# Fitting a minibinder to an Arm DNA-binding domain

The target is an Arm DNA-binding domain-containing protein from Bacteroidota, possibly just one domain of it: MKSNFHLLFYIRKQKNYKGSTMPIYMRITVNGKRADMSAGRDCDPTKWNSHSGRGIGTKEEIKALNNYLDSLQTKLQNAHYRA

The starting binder has 94 residues: SLLAAIIEVPFPVMGIKDEKEIKERANDLIKLLEKAAKKKLSAKQALKFVLKESPKLKKILKRIGKKGKEMGISPEELFSIFEFFYEVYKDLNQ

This is the structural model for those sequences.
Amino acid sequence: MKSNFHLLFYIRKQKNYKGSTMPIYMRITVNGKRADMSAGRDCDPTKWNSHSGRGIGTKEEIKALNNYLDSLQTKLQNAHYRA
Amino acid sequence: SLLAAIIEVPFPVMGIKDEKEIKERANDLIKLLEKAAKKKLSAKQALKFVLKESPKLKKILKRIGKKGKEMGISPEELFSIFEFFYEVYKDLNQ
């Protein structure tokens, strides 16, 4: 039987934040069990699309961010598919 | 495995970037979770068991705890992630 797997990238607001970027977290759900953990990257919240879970725009730093998030999602989705 | 891939994600964030090391430590953890599940240990007992049985994982978990504290992550949040790994392992292997 195939497990249910869901992955969401989101910005976690930090109280008293002084920078222009905020950390990205990933929410992982497997069969109703959930954890949130750092994705290891930051993003300017004005350049973040919460619906797609990706950065907005064509700047190289945004492209690199989106490639990294894609790689994480692909790694986990491939591991899930092979299970 | 899916769980192995999930376990591997936090290592680079916490400064452990050797791919071979990451894969070996993730596998070490999964084997110990299997043993803890066979012993019917609670999540707290399972964590203590892992720390006792693997000096390598103990070192890494201490390093993760120190880095997490610097990032404002509580010990309870870190334990919740371990508990998630253990509960997912048990669910997928029952």

The site spans target strands carrying M26, I28, V30 and K33 through M37, and a helical face carrying K75 and H80. The binder meets it mainly with helices 1 and 5.

Every structure and binding outcome here is a prediction, with no experiment behind it. Each round edits the best design so far, called the incumbent.

## The two contact helices

Problem: Round 1 changes F to Q at position 84. Is it worth it?

Solution: Probably not; binding is predicted to fall sharply. Binder F84, in helix 5, rests against target I28, K33, R34 and A35. With glutamine there is no reliable docking, which suggests this patch needs the broad, nonpolar ring.

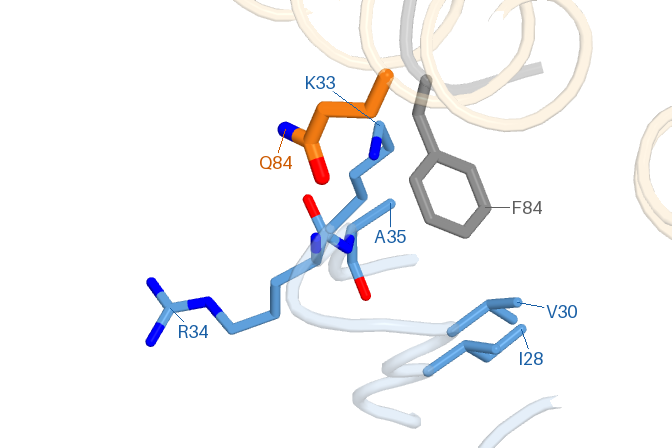
F to Q at position 84, overlaid on the incumbent's pose near target I28, K33 and A35, with the old side chain gray, the new orange and target residues blue. Each close-up shows one of several predicted models, with close polar atoms joined by dashes; the text counts only contacts that most of the models share.

Problem: Will round 2, V to L at position 9 and L to I at position 92, strengthen the binder's grip?

Solution: No, the predicted grip is far weaker. In helix 1, leucine keeps valine's contact with target M26 and adds L76. In helix 5, isoleucine still grazes target S3 but leaves V30 and N31. These small shifts don't explain the drop, and either edit could be responsible.

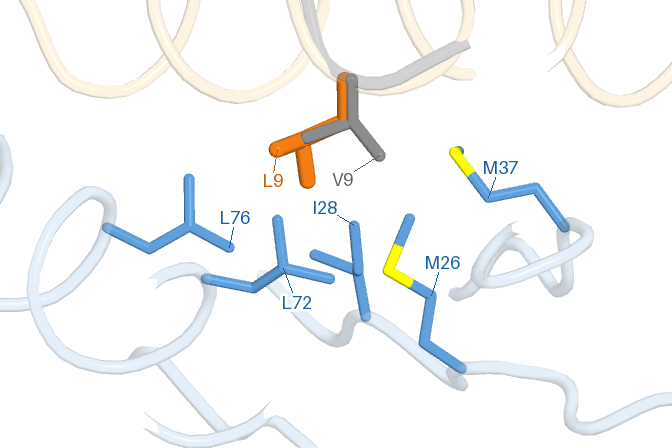
V to L at position 9, beside target M26, L72 and L76.

Problem: If round 3's variant, E to K at position 87, were built, would it beat the incumbent?

Solution: Probably not; it is expected to fall far short. Binder E87 lies against target K33, and the variant has no dependable pose. Putting one lysine beside another plausibly brings repulsion.

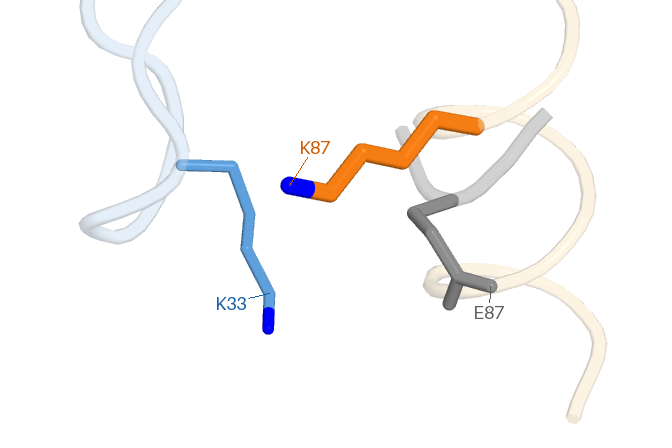
E to K at position 87, beside target K33.

Problem: Does round 4, F to I at position 85 and V to N at position 88, pay off?

Solution: Probably not; a large loss of binding is predicted. Binder F85 brushes target M37, while binder V88 sits on target V30 and K33. The variant doesn't dock convincingly. Polar asparagine may suit the greasy V30 poorly, but the edits aren't tested separately.

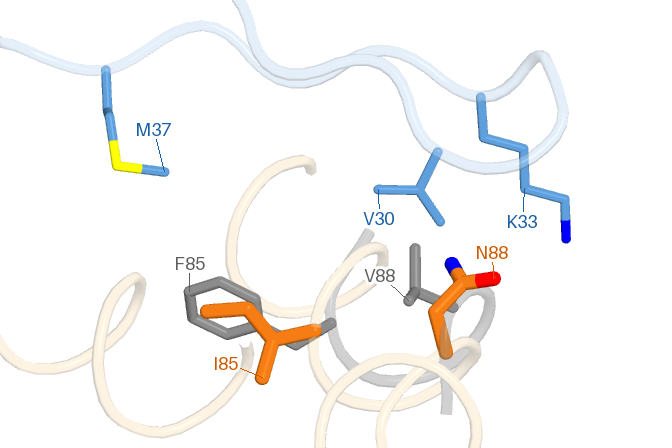
F to I at position 85 and V to N at position 88, with target V30, K33 and M37.

Problem: In round 5, do V to I at position 13 and D to V at position 91 tighten binding?

Solution: No, modelled binding is much weaker. Binder V13 lies on target G40, and binder D91 hydrogen-bonds to target N31 and forms a salt bridge with K33. The variant has no trustworthy pose. Crowding near the glycine could contribute, as could the lost polar links.

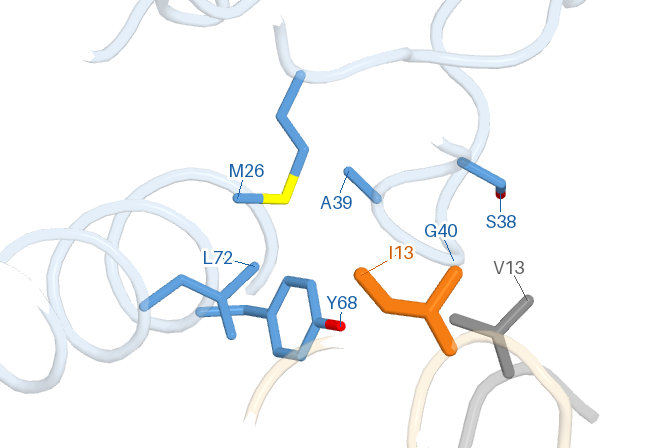
V to I at position 13, overlaid on the incumbent's pose near target S38, A39 and G40.

## Helix 1 and the approach to helix 5

Problem: Would round 6's variant, I to Y at position 6 and I to E at position 73, outdo the incumbent?

Solution: Probably not; it is predicted to fall short. Tyrosine trades isoleucine's contact with target I28 for F5, V30, L76 and a hydrogen bond to H80, while binder L2 loses target F5. The new loop glutamate hydrogen-bonds to target Y25, and binder M71 gains target P23 and Y25. The extra contacts may come at the cost of the original fit.

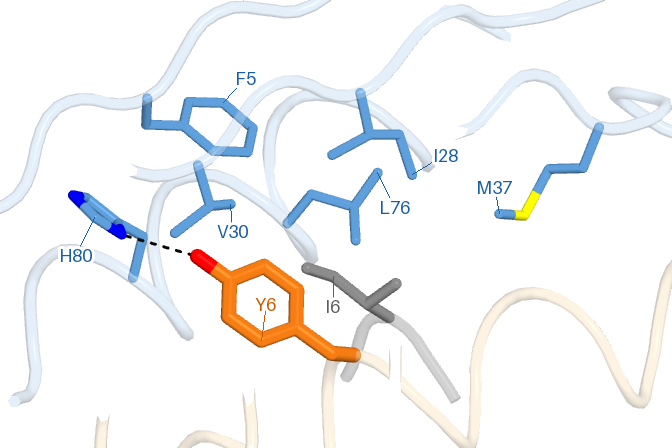
I to Y at position 6, among target F5, I28, V30, L76 and H80.

Problem: Round 7 changes P to N at position 12. Is it worth making?

Solution: Probably, yes. A gain in binding is predicted, and this becomes the incumbent. The proline has no stable target contact, and asparagine only skims target Y68, L72 and K75. Binder I6 gains target L76, and binder V13 shifts from target G40 to A39. Proline cannot donate a backbone hydrogen bond, so replacing it may let helix 1 settle better.

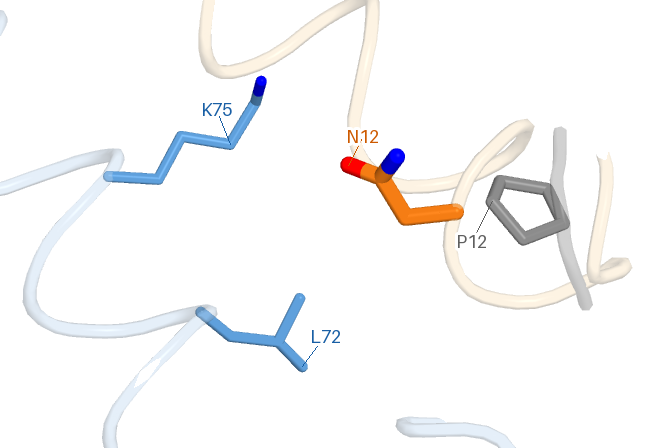
P to N at position 12, near target L72 and K75.

Problem: Will round 8, G to A at position 68 and I to Q at position 81, help the binder hold on?

Solution: Yes, a stronger hold is predicted, and both edits carry forward. Position 68 makes no steady target contact either way, though alanine may stabilize helix 4. Glutamine, like isoleucine, leans on target M37. Binder V13 returns from target A39 to G40, and binder I6 and V9 leave target L76. The contacts don't settle which edit helps.

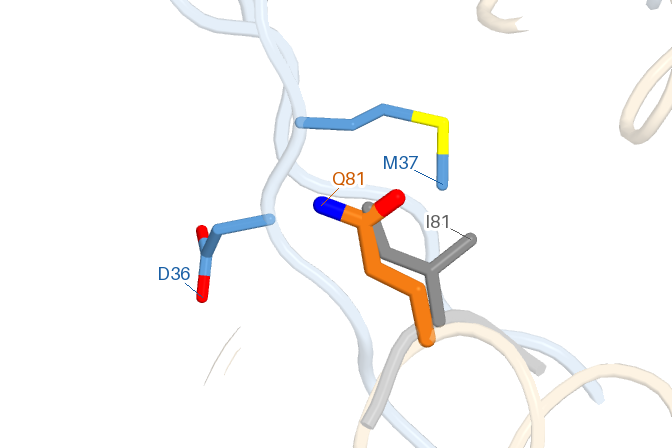
I to Q at position 81, beside target D36 and M37.

## Helix 2 and the K75 side

Problem: If built, would round 9's N to D at position 27 beat the incumbent?

Solution: Probably not; the prediction has them about even, so the incumbent stays. Neither side chain touches the target steadily from this spot in helix 2, which may be why the added charge matters little.

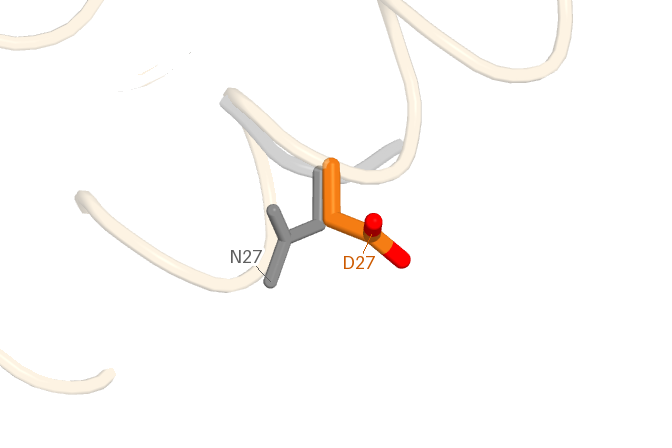
N to D at position 27, with no target residue close enough to draw.

Problem: Is round 10's A to Q at position 5 a useful edit?

Solution: Probably not; binding is predicted to fall. Glutamine keeps alanine's contact with target K75 and reaches A79, but binder E8 stops nestling against that lysine. The longer side chain may disturb a close fit.

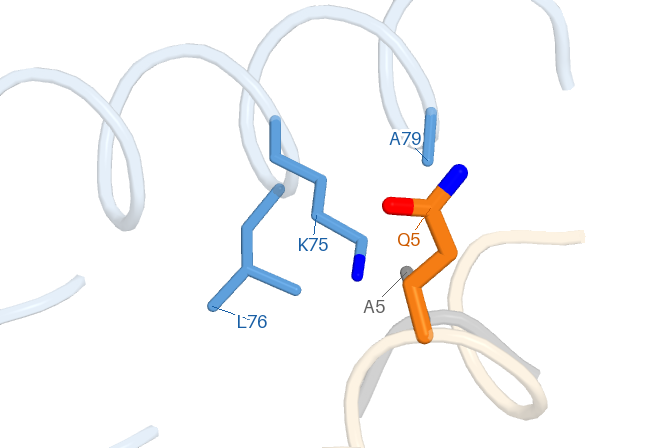
A to Q at position 5, beside target K75, L76 and A79.

## Facing the target's strands

Problem: Can round 11, E to Q at position 8 and F to Q at position 84, make the binder engage more strongly?

Solution: No, far less strongly, by prediction. The edits remove binder E8's salt bridge to target K75 and the ring over target I28, and no credible pose emerges. Round 1 suggests that losing the ring is enough.

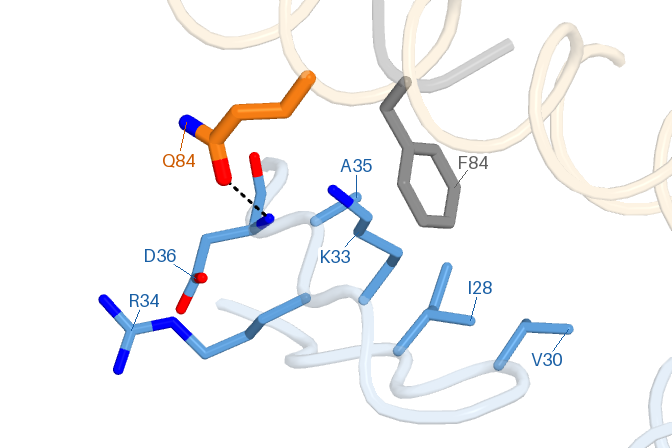
F to Q at position 84, with target I28, V30 and K33 through D36.

Problem: Would round 12's variant, M to F at position 14 and F to I at position 84, overtake the incumbent?

Solution: Probably not; it is expected to trail badly. Binder M14 only grazes target S38, whereas binder F84 covers several strand residues. The variant's docking is uncertain. Isoleucine may be too small to replace the ring, though the added bulk at 14 could also be responsible.

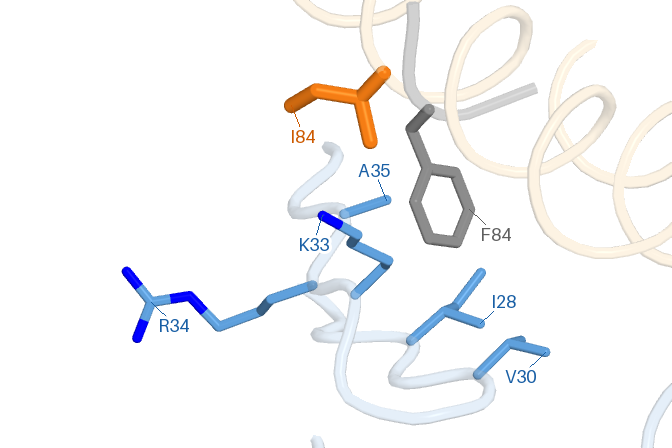
F to I at position 84, with target I28, V30 and K33 through A35.

Problem: Round 13 changes F to Y at position 84. Is it worthwhile?

Solution: Probably not; predicted binding falls, though less than with glutamine. Tyrosine keeps the packing on target K33, R34 and A35 and hydrogen-bonds to the backbone of I28 and K33, but no longer packs against I28. The patch seems to prefer a wholly nonpolar ring.

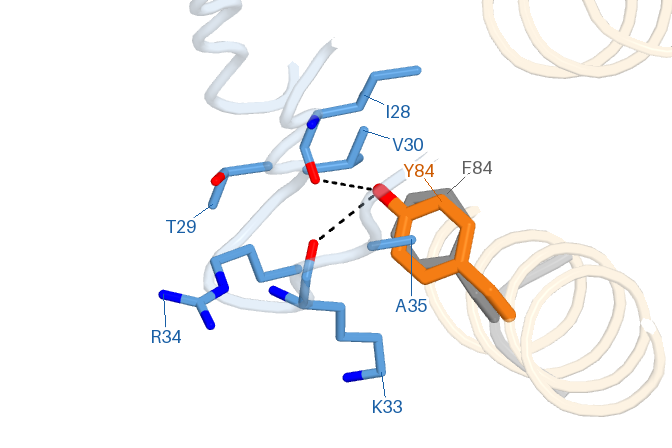
F to Y at position 84, with target I28 through V30 and K33 through A35.

## Around the target's lysines and M37

Problem: Will round 14, E to Q at position 8 and D to Q at position 91, strengthen binding?

Solution: No, it is modelled as weaker. Binder Q8 hydrogen-bonds to target K75 and binder Q91 rests on target K33, but both salt bridges disappear, along with the hydrogen bond to target N31. Binder V88 also loses target K33. The lost charge pairing may be the cost, though neither edit is isolated.

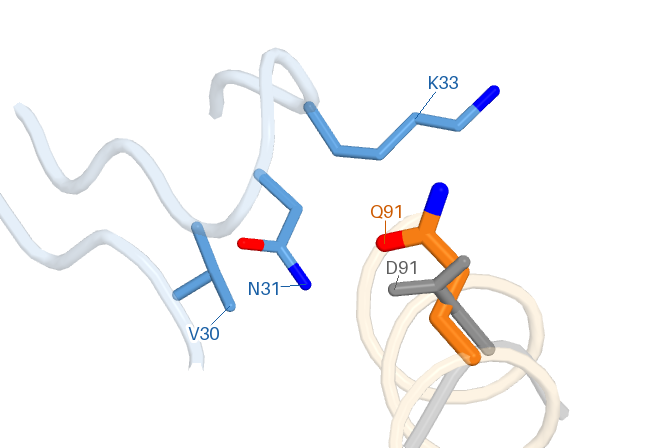
D to Q at position 91, near target V30, N31 and K33.

Problem: If built, would round 15's P to H at position 10 beat the incumbent?

Solution: Most likely, yes; it is predicted to bind better and takes over. Histidine keeps proline's contact with target M37. Binder I6 gains target M37 and binder V9 gains target L72 and K75, although binder E8 packs less against K75. As in round 7, removing a proline may help helix 1 seat itself.

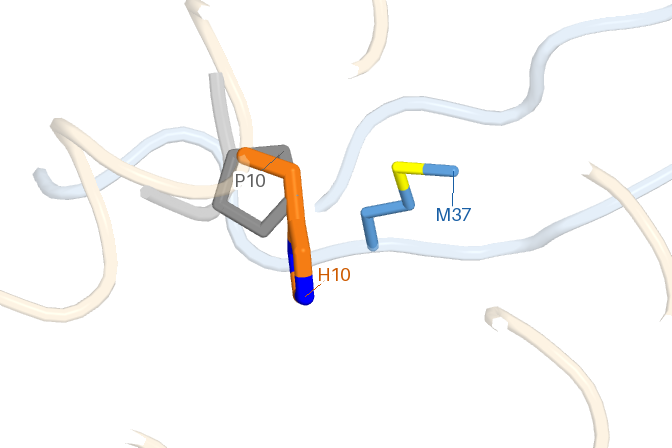
P to H at position 10, beside target M37.

Problem: Is round 16's K to S at position 23 worth having?

Solution: Not for binding; no real change is expected, and the lysine stays. Binder K23, in helix 2, sits near the like-charged target K75, while serine makes no lasting contact. Any repulsion between the lysines appears mild.

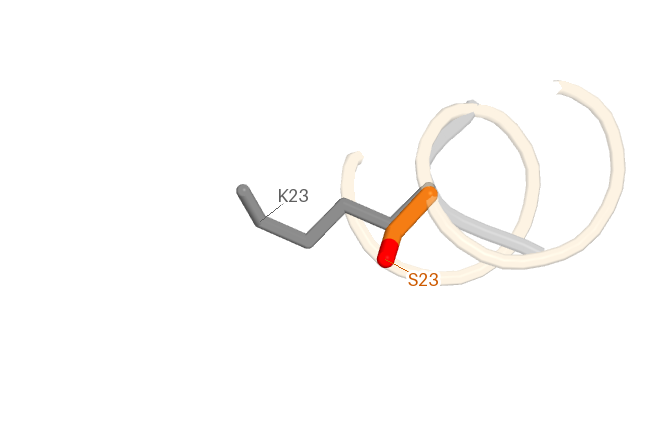
K to S at position 23, with no target residue close enough to draw.

Problem: Will round 17, K to I at position 90 and D to V at position 91, give a firmer hold?

Solution: No, the predicted hold is about the same, so neither edit is kept. Position 90 has no steady target contact before or after. Valine gives up the hydrogen bond to target N31 and the salt bridge to K33, and packs against N31 instead. Binder L92 gains target V30 as binder V88 loses K33. D91 looks replaceable here, which casts suspicion on position 13 in round 5, though the backgrounds differ.

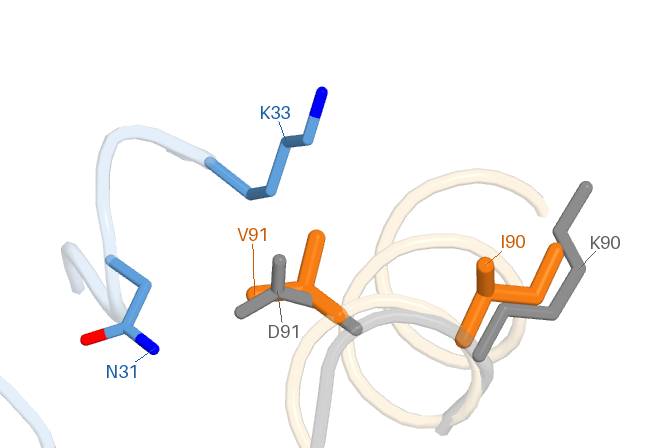
K to I at position 90 and D to V at position 91, with target N31 and K33.

## What the target wants

The best design comes from round 15 and is predicted to bind far better than the start, with a confidently modelled interface. It carries P to H at position 10, P to N at position 12, G to A at position 68 and I to Q at position 81.

Its sequence is: SLLAAIIEVHFNVMGIKDEKEIKERANDLIKLLEKAAKKKLSAKQALKFVLKESPKLKKILKRIGKKAKEMGISPEELFSQFEFFYEVYKDLNQ

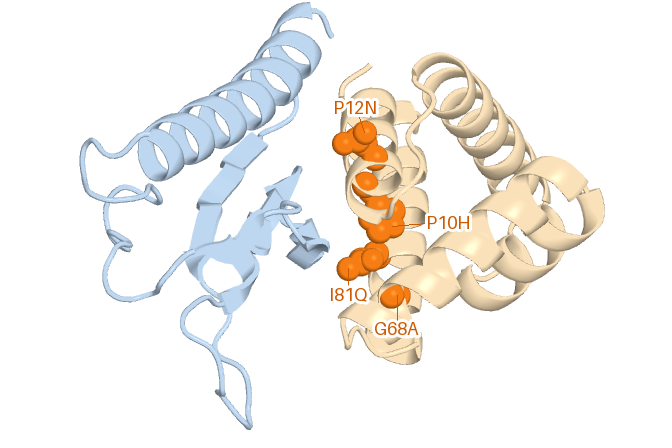
The final complex, with the target pale blue, the binder pale orange and side chains that differ from the start as orange spheres.

In binder helix 5, the predictions favor phenylalanine at 84, covering target I28 and K33 through A35, over glutamine or tyrosine. They favor glutamate over lysine at 87, beside target K33. The best design also keeps nonpolar F85 and V88, and its Q81 lies on target M37 while hydrogen-bonding to the backbone of target D36.

In binder helix 1, they favor replacing the prolines at 10 and 12 and keeping alanine at 5. Aliphatic L2, I6, V9 and V13 carry the packing, and every variant enlarging one of the last three does worse, though always alongside another edit. Binder E8 and D91 pair with the target's lysines; the predictions discourage neutralizing both, though D91 appears negotiable.

Above all, the predictions argue against polar groups at binder position 84, positive charge at 87, and adding bulk merely to gain contacts.